# Designing a minibinder against the antirestriction protein of *Desulfosarcina ovata*

## The surface and the starting design

The target is an antirestriction protein from *Desulfosarcina ovata*, possibly one domain of it. The binder covers a surface of two characters: an exposed strand edge, rich in aromatic side chains, and beside it a groove lined by nonpolar helix residues with charged groups at its rim. Nothing here has been tested in the laboratory; the structures and every effect on binding are a model's predictions.

Target sequence: MSTLCPDYQGGYWTFYDLSNGGFYMAPRLEQALTVESFGWQCQVMLSADAAGLCDCLFAVGELAERSDSDWPIELYHNIRDYALAHPESDGIWKVID

Starting binder, 63 residues: QKEIIKVIGGIIVSEITIDVNYKDSAAATDKVVKAIEKKNGSEFPEEKKEFVKVVFEKLSRLQ

The binder's first strand runs along the target's edge strand, where S14, I16, I18 and V20 pair through their backbones with the target's D17, F15, W13 and G11. The binder's third helix fills the groove: F51 lies against V60, L63, W71 and L75 of the target, F56 against W13 and M25, and K58 forms a salt bridge with E62. This design is the first current lead.

## I18V/K48M

This candidate shortens a strand residue, I18V, and replaces a helix 3 lysine, K48M. Predicted affinity falls, and the starting design remains the current lead. V18 keeps its backbone pairing with the target's W13 and also touches F15. M48 keeps I18's neighbor contacts out of play, still meeting F23 and W71 and adding L75. The contacts do not explain the loss.

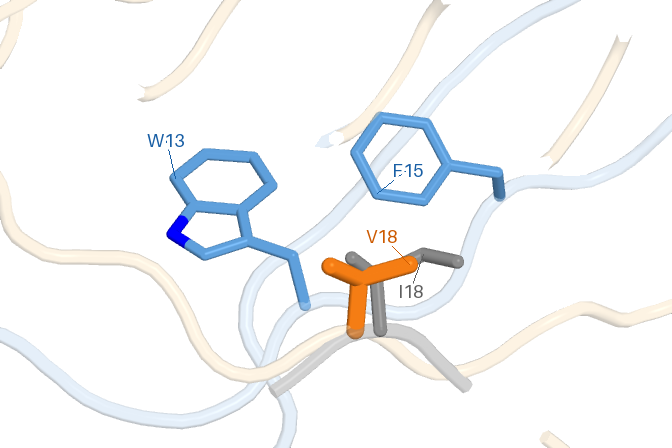
Close-up of I18V, with the old side chain in gray, the new one in orange and the target's W13 and F15 in blue. In every panel, a dashed line is a polar contact in that particular model; only those that persist from model to model count as bonds in the text.

## V13M/T17Q

Two strand positions change, V13M and T17Q, and the modelled interaction gets weaker; the lead is unchanged. M13 still touches the target's Y16, L18 and Y82. T17 had rested on Y12 and hydrogen-bonded to R28, whereas Q17 only lies against R28. The lost hydrogen bond may contribute, though the pair cannot be separated.

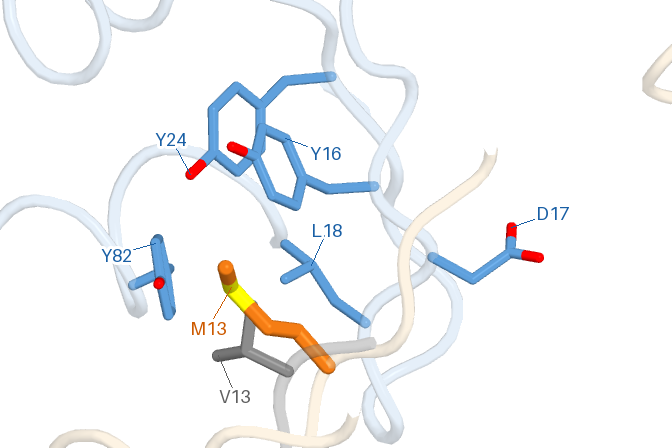
Close-up of V13M with the target's Y16, D17, L18, Y24 and Y82.

## E50K/L59F

Both mutations are in helix 3: E50K reverses a charge and L59F introduces an aromatic ring. Together they are predicted to strengthen binding, and this candidate becomes the current lead. K50 makes only slight contact with the target's L63. L59 had touched L4 and W13; F59 keeps both and adds C5, Y8, P27, L33 and D55, while its backbone hydrogen-bonds to D55. The larger ring probably covers more of this nonpolar patch, but the whole pose also shifts, so the gain cannot be assigned to it alone.

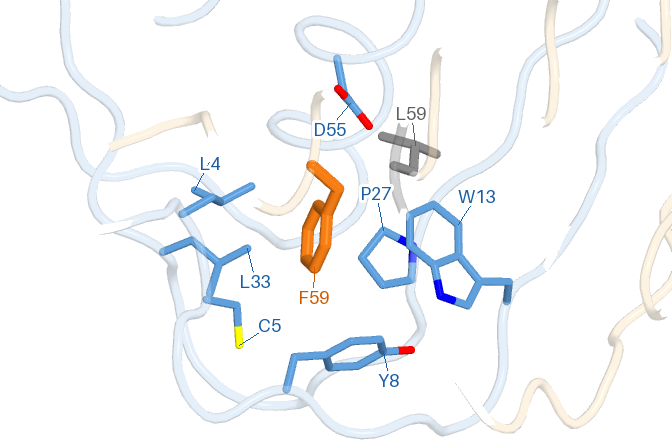
Close-up of L59F with the target's L4, C5, Y8, W13, P27, L33 and D55.

## K50E/V52I/K58R

Three helix 3 mutations follow: K50E, which restores the original glutamate, V52I and K58R. Predicted affinity rises again, and the current lead now carries all three. E50 forms a salt bridge with the target's R66, I52 stays against M25, and R58 keeps the salt bridge to E62 while gaining one to D55. Better charge matching is a plausible reason, though no single mutation is isolated.

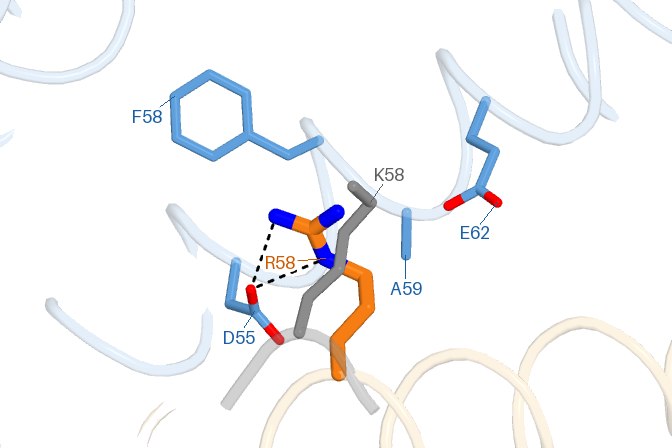
Close-up of K58R with the target's D55, F58, A59 and E62.

## D19N/V32A/V54L

D19N removes a negative charge from the strand, V32A trims helix 2 and V54L enlarges a helix 3 side chain. The modelled interaction becomes much weaker, so the lead stands. N19 still touches the target's Y12, A32 gives up a marginal contact with F15, and L54 adds E62 to A59 and L63. Elsewhere, V20 loses its backbone pairing with G11, which may matter, but the source of that loss is unclear.

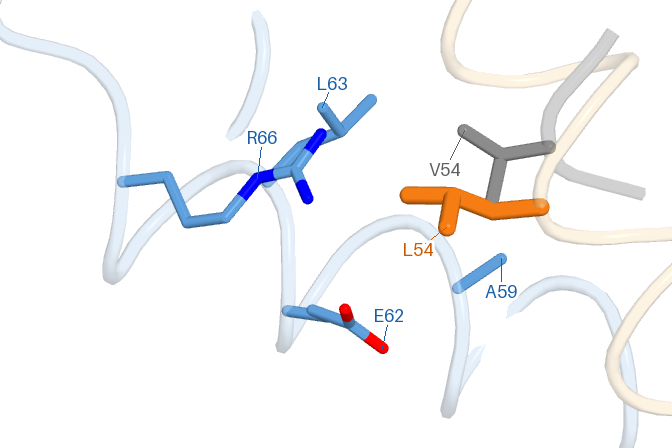
Close-up of V54L with the target's A59, E62, L63 and R66.

## D19N/K23R/P45S

Here D19N is joined by two loop mutations, K23R and P45S. Predicted affinity drops sharply, and the lead is retained. N19 again keeps its contact with the target's Y12, R23 just reaches Q9, and position 45 has no steady contact before or after. The binder's K39 loses its salt bridge with D17, a possible contributor.

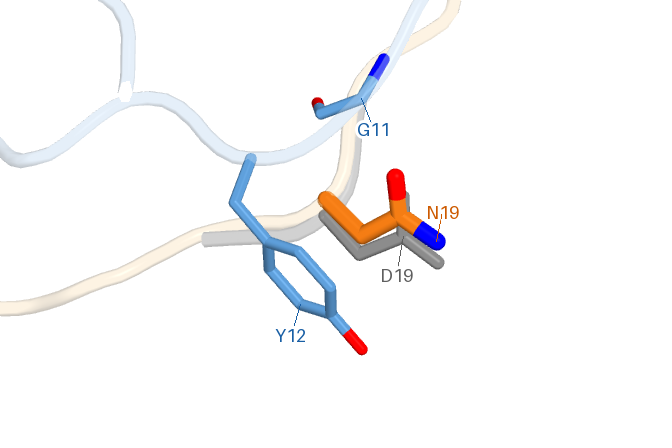
Close-up of D19N with the target's G11 and Y12.

## K2R/D19N

K2R swaps one basic residue for another in helix 1, alongside D19N. This pair is also predicted to weaken binding greatly, and the lead does not change. Neither K2 nor R2 has a steady target contact, and N19 touches Y12 just as D19 did. The loss of the aspartate's charge is the likelier suspect, although the direct contacts do not show why.

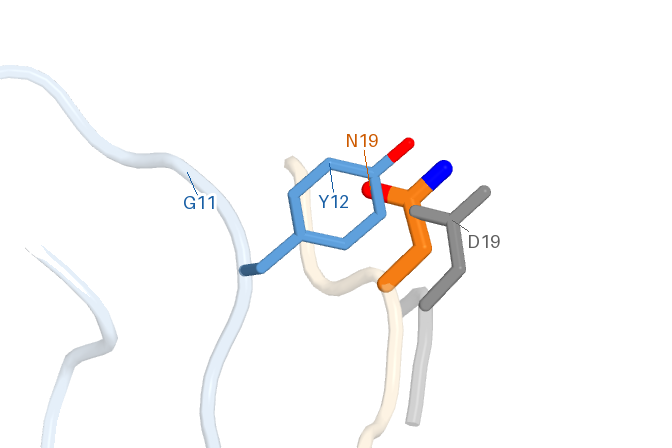
Close-up of D19N, in the candidate that also carries K2R, with the target's G11 and Y12.

## I12L/E47D/F56K

This candidate combines I12L in the loop before the strand with E47D and F56K in helix 3. Its predicted affinity is far lower, and the lead stays in place. L12 preserves the contacts with the target's S19, including the backbone pairing, while D47 retains only a slight touch on W71. K56 still lies against W13 and M25, but a charged lysine is probably a poor substitute for phenylalanine beside those nonpolar side chains.

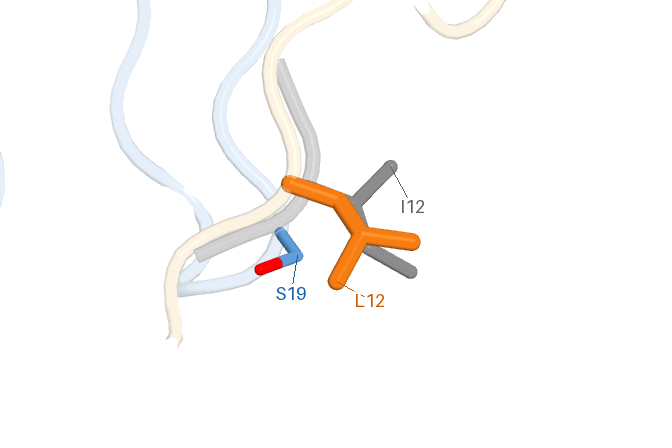
Close-up of I12L with the target's S19.

## I16L/D19N

I16L moves a branch point within a strand side chain, and D19N appears beside it. The modelled interaction weakens greatly, leaving the lead as it was. L16 maintains the backbone pairing with the target's F15, and N19 maintains its contact with Y12. The binder's K39 again loses its salt bridge with D17, while E15 gains one with R28. These contacts give no clear account of so large a drop.

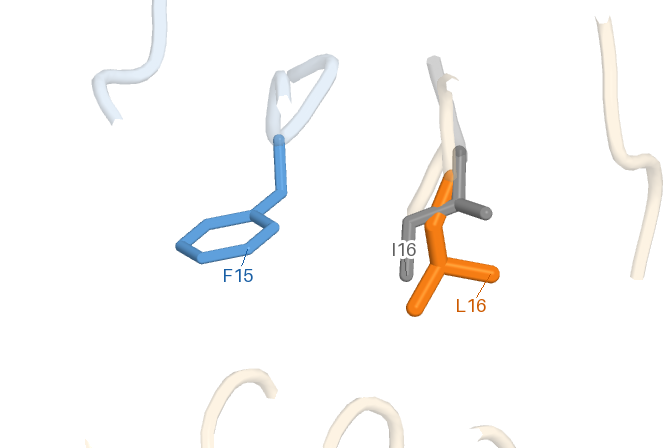
Close-up of I16L with the target's F15.

## E47D/V55T

Two helix 3 mutations, E47D and V55T, are predicted to strengthen binding, and the candidate becomes the current lead. D47 gains a hydrogen bond to the target's W71 while still lying against it. T55 keeps M25 and C56 but gives up the W13 contact that V55 had. In the loop region, G9 gains a backbone hydrogen bond to N20, and I11 pairs with S19 through its backbone. The added hydrogen bonds may explain the gain, but the two mutations are not separated.

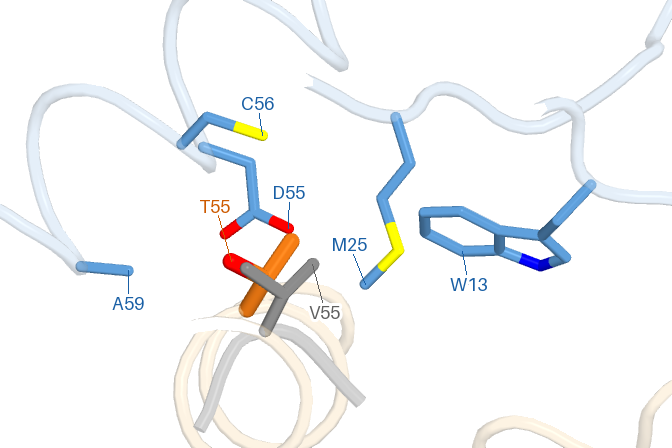
Close-up of V55T with the target's W13, M25, D55, C56 and A59.

## K31W/T55Y

K31W places a large aromatic residue on helix 2, and T55Y does the same in helix 3. Predicted affinity falls steeply, so the lead is kept. W31, like K31, has no steady target contact. Y55 gains W13 and D55 of the target, plus a side-chain hydrogen bond to the backbone of M25, yet the backbone hydrogen bonds from G9 and I11 to N20 and S19 disappear. Tyrosine's bulk may be hard to accommodate here.

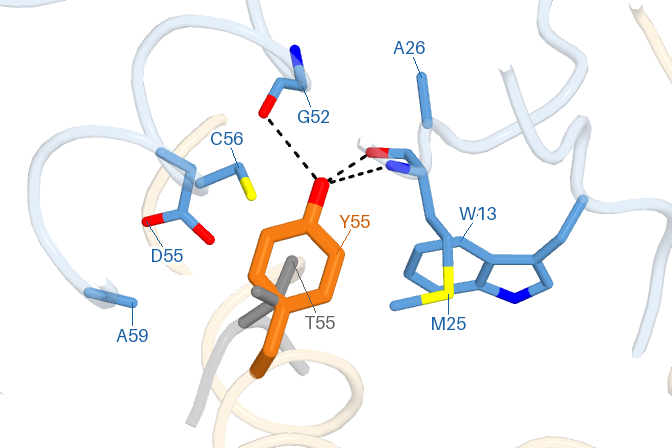
Close-up of T55Y with the target's W13, M25, A26, G52, D55, C56 and A59.

## F56Q/L62Q

Both mutations, F56Q and L62Q, put a polar amide in helix 3. The candidate is predicted to bind much more weakly, and the lead remains. Q56 still reaches the target's W13 and M25, but Q62 loses every steady contact that L62 made: V35, A51, D55 and F58. Glutamine is probably too polar for this largely nonpolar site.

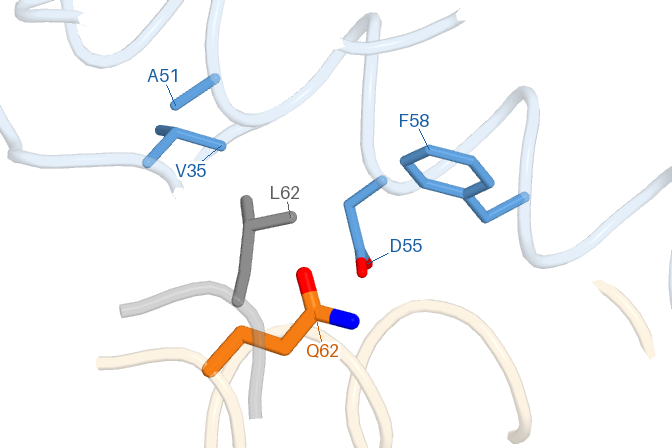
Close-up of L62Q with the target's V35, A51, D55 and F58.

## I16L/T55V

I16L returns to the strand, and T55V restores the starting residue in helix 3. Predicted affinity is much reduced; the lead is unaltered. L16 keeps its backbone pairing with the target's F15, and V55 regains W13 beside M25 and C56. The backbone hydrogen bonds of G9 and I11 to N20 and S19 are lost, which may outweigh the extra nonpolar contact.

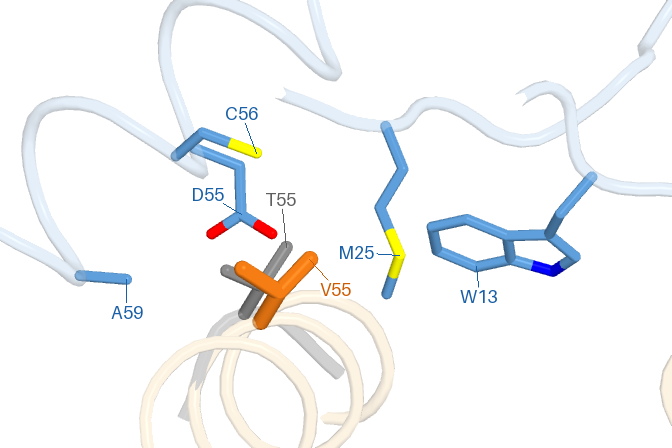
Close-up of T55V with the target's W13, M25, D55, C56 and A59.

## T17N/D47W

T17N alters a polar strand residue, and D47W exchanges a small acid for a large aromatic. The modelled interaction is far weaker, and the lead holds. N17 keeps the hydrogen bond to the target's T14 but trades Y12 for R28. W47 still lies against W71 without the hydrogen bond that D47 made, a loss that may count against it.

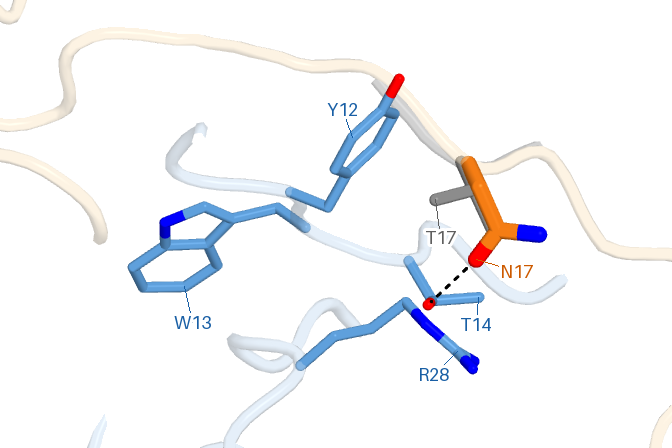
Close-up of T17N with the target's Y12, W13, T14 and R28.

## G9F/I18F/Q63T

G9F and I18F add large rings to helix 1 and the strand, while Q63T shortens the residue at the binder's end. Binding is predicted to weaken severely, and the lead persists. F9 retains the backbone hydrogen bond to N20 and adds D81 and A85; F18 retains its pairing with W13 and touches W13, T14 and F15; T63 rests on L33. Contacts increase, so they do not explain the result, though crowding is possible.

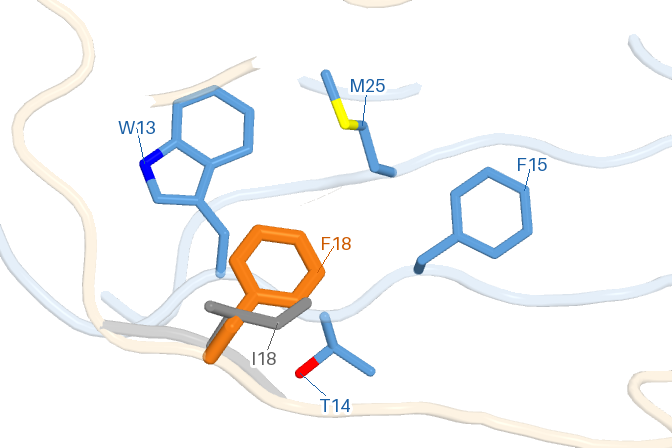
Close-up of I18F with the target's W13, T14, F15 and M25.

## N21K/E50Q/L62W

N21K changes a loop, while E50Q and L62W alter helix 3. Predicted affinity falls by a large margin, and the lead stays. K21 loses the target's Y8 and only grazes G11. Q50 keeps L63 but, being uncharged, cannot keep the salt bridge with R66. W62 leaves V35, A51, D55 and F58 for a slight touch on Y8. The pose shifts as well, perhaps because tryptophan is too large for leucine's site.

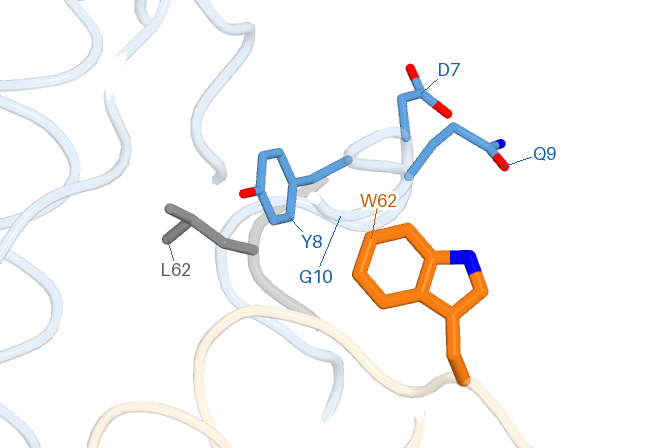
Close-up of L62W, with the old binder laid onto the new pose and the target's D7, Y8, Q9 and G10.

## I12H/I16V/R58K

I12H brings a polar ring into the loop, I16V shortens a strand residue and R58K restores the starting lysine. The candidate is predicted to bind far more weakly, and the lead is not replaced. H12 loses the target's Y16 and Y82, V16 loses its backbone pairing with F15, and K58 keeps the salt bridge to E62. The pose shifts too; histidine's polarity may suit the site between two tyrosines less well than isoleucine.

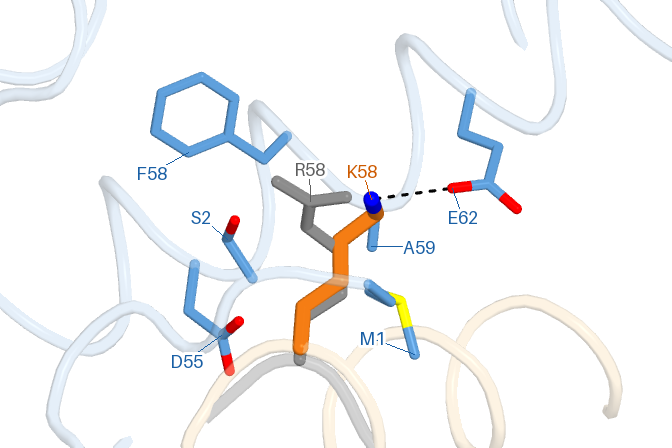
Close-up of R58K with the target's M1, S2, D55, F58, A59 and E62.

## The best design

The overall best is the candidate that introduced E47D/V55T. Relative to the starting design it carries E47D, V52I, V55T, K58R and L59F, and its predicted affinity is much higher.

Final binder: QKEIIKVIGGIIVSEITIDVNYKDSAAATDKVVKAIEKKNGSEFPEDKKEFIKVTFERFSRLQ

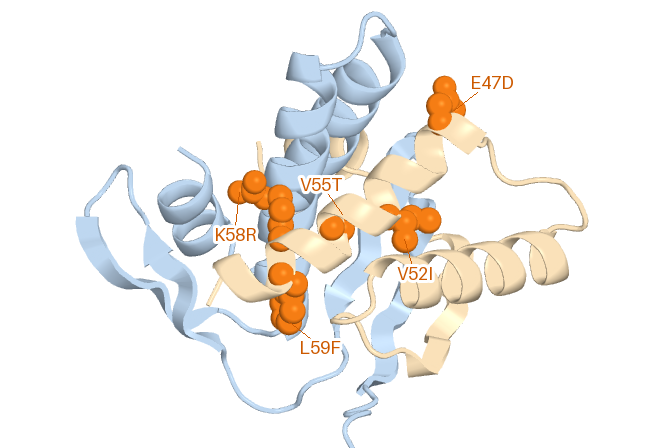
The whole final complex, with the target in pale blue, the binder in pale orange and the side chains that differ from the start as orange spheres.

## What this target wants from a binder

The predictions favor a strand that pairs with the target's edge from G11 to D17, backed by a helix that fills the neighboring groove. On the strand, they favor isoleucine at 16 and 18 and threonine at 17; each alternative tried there came with a loss, always alongside other mutations. Aspartate at 19 has the most consistent support: D19N accompanies a large drop with four different sets of partners, though its contacts never show why.

In helix 3, the nonpolar positions are F51, F56, F59 and L62. Polar replacements at 56 and 62 accompany large losses, as does tryptophan at 62, while phenylalanine at 59 arrived with a gain. The rim favors matched charge and hydrogen bonding: aspartate at 47 near W71, glutamate at 50 facing R66, and arginine at 58 near E62. Position 55 appears to suit threonine better than valine or tyrosine. Since these mutations were all tested in combination, each preference is provisional.

What to avoid, on these predictions, is polarity in the groove, bulk where a small or medium side chain already fits, and loss of the acids at 19 and 50. Extra contacts are no guarantee either: T55Y and G9F/I18F/Q63T both gain them around the mutated residues, yet are predicted to bind far more weakly.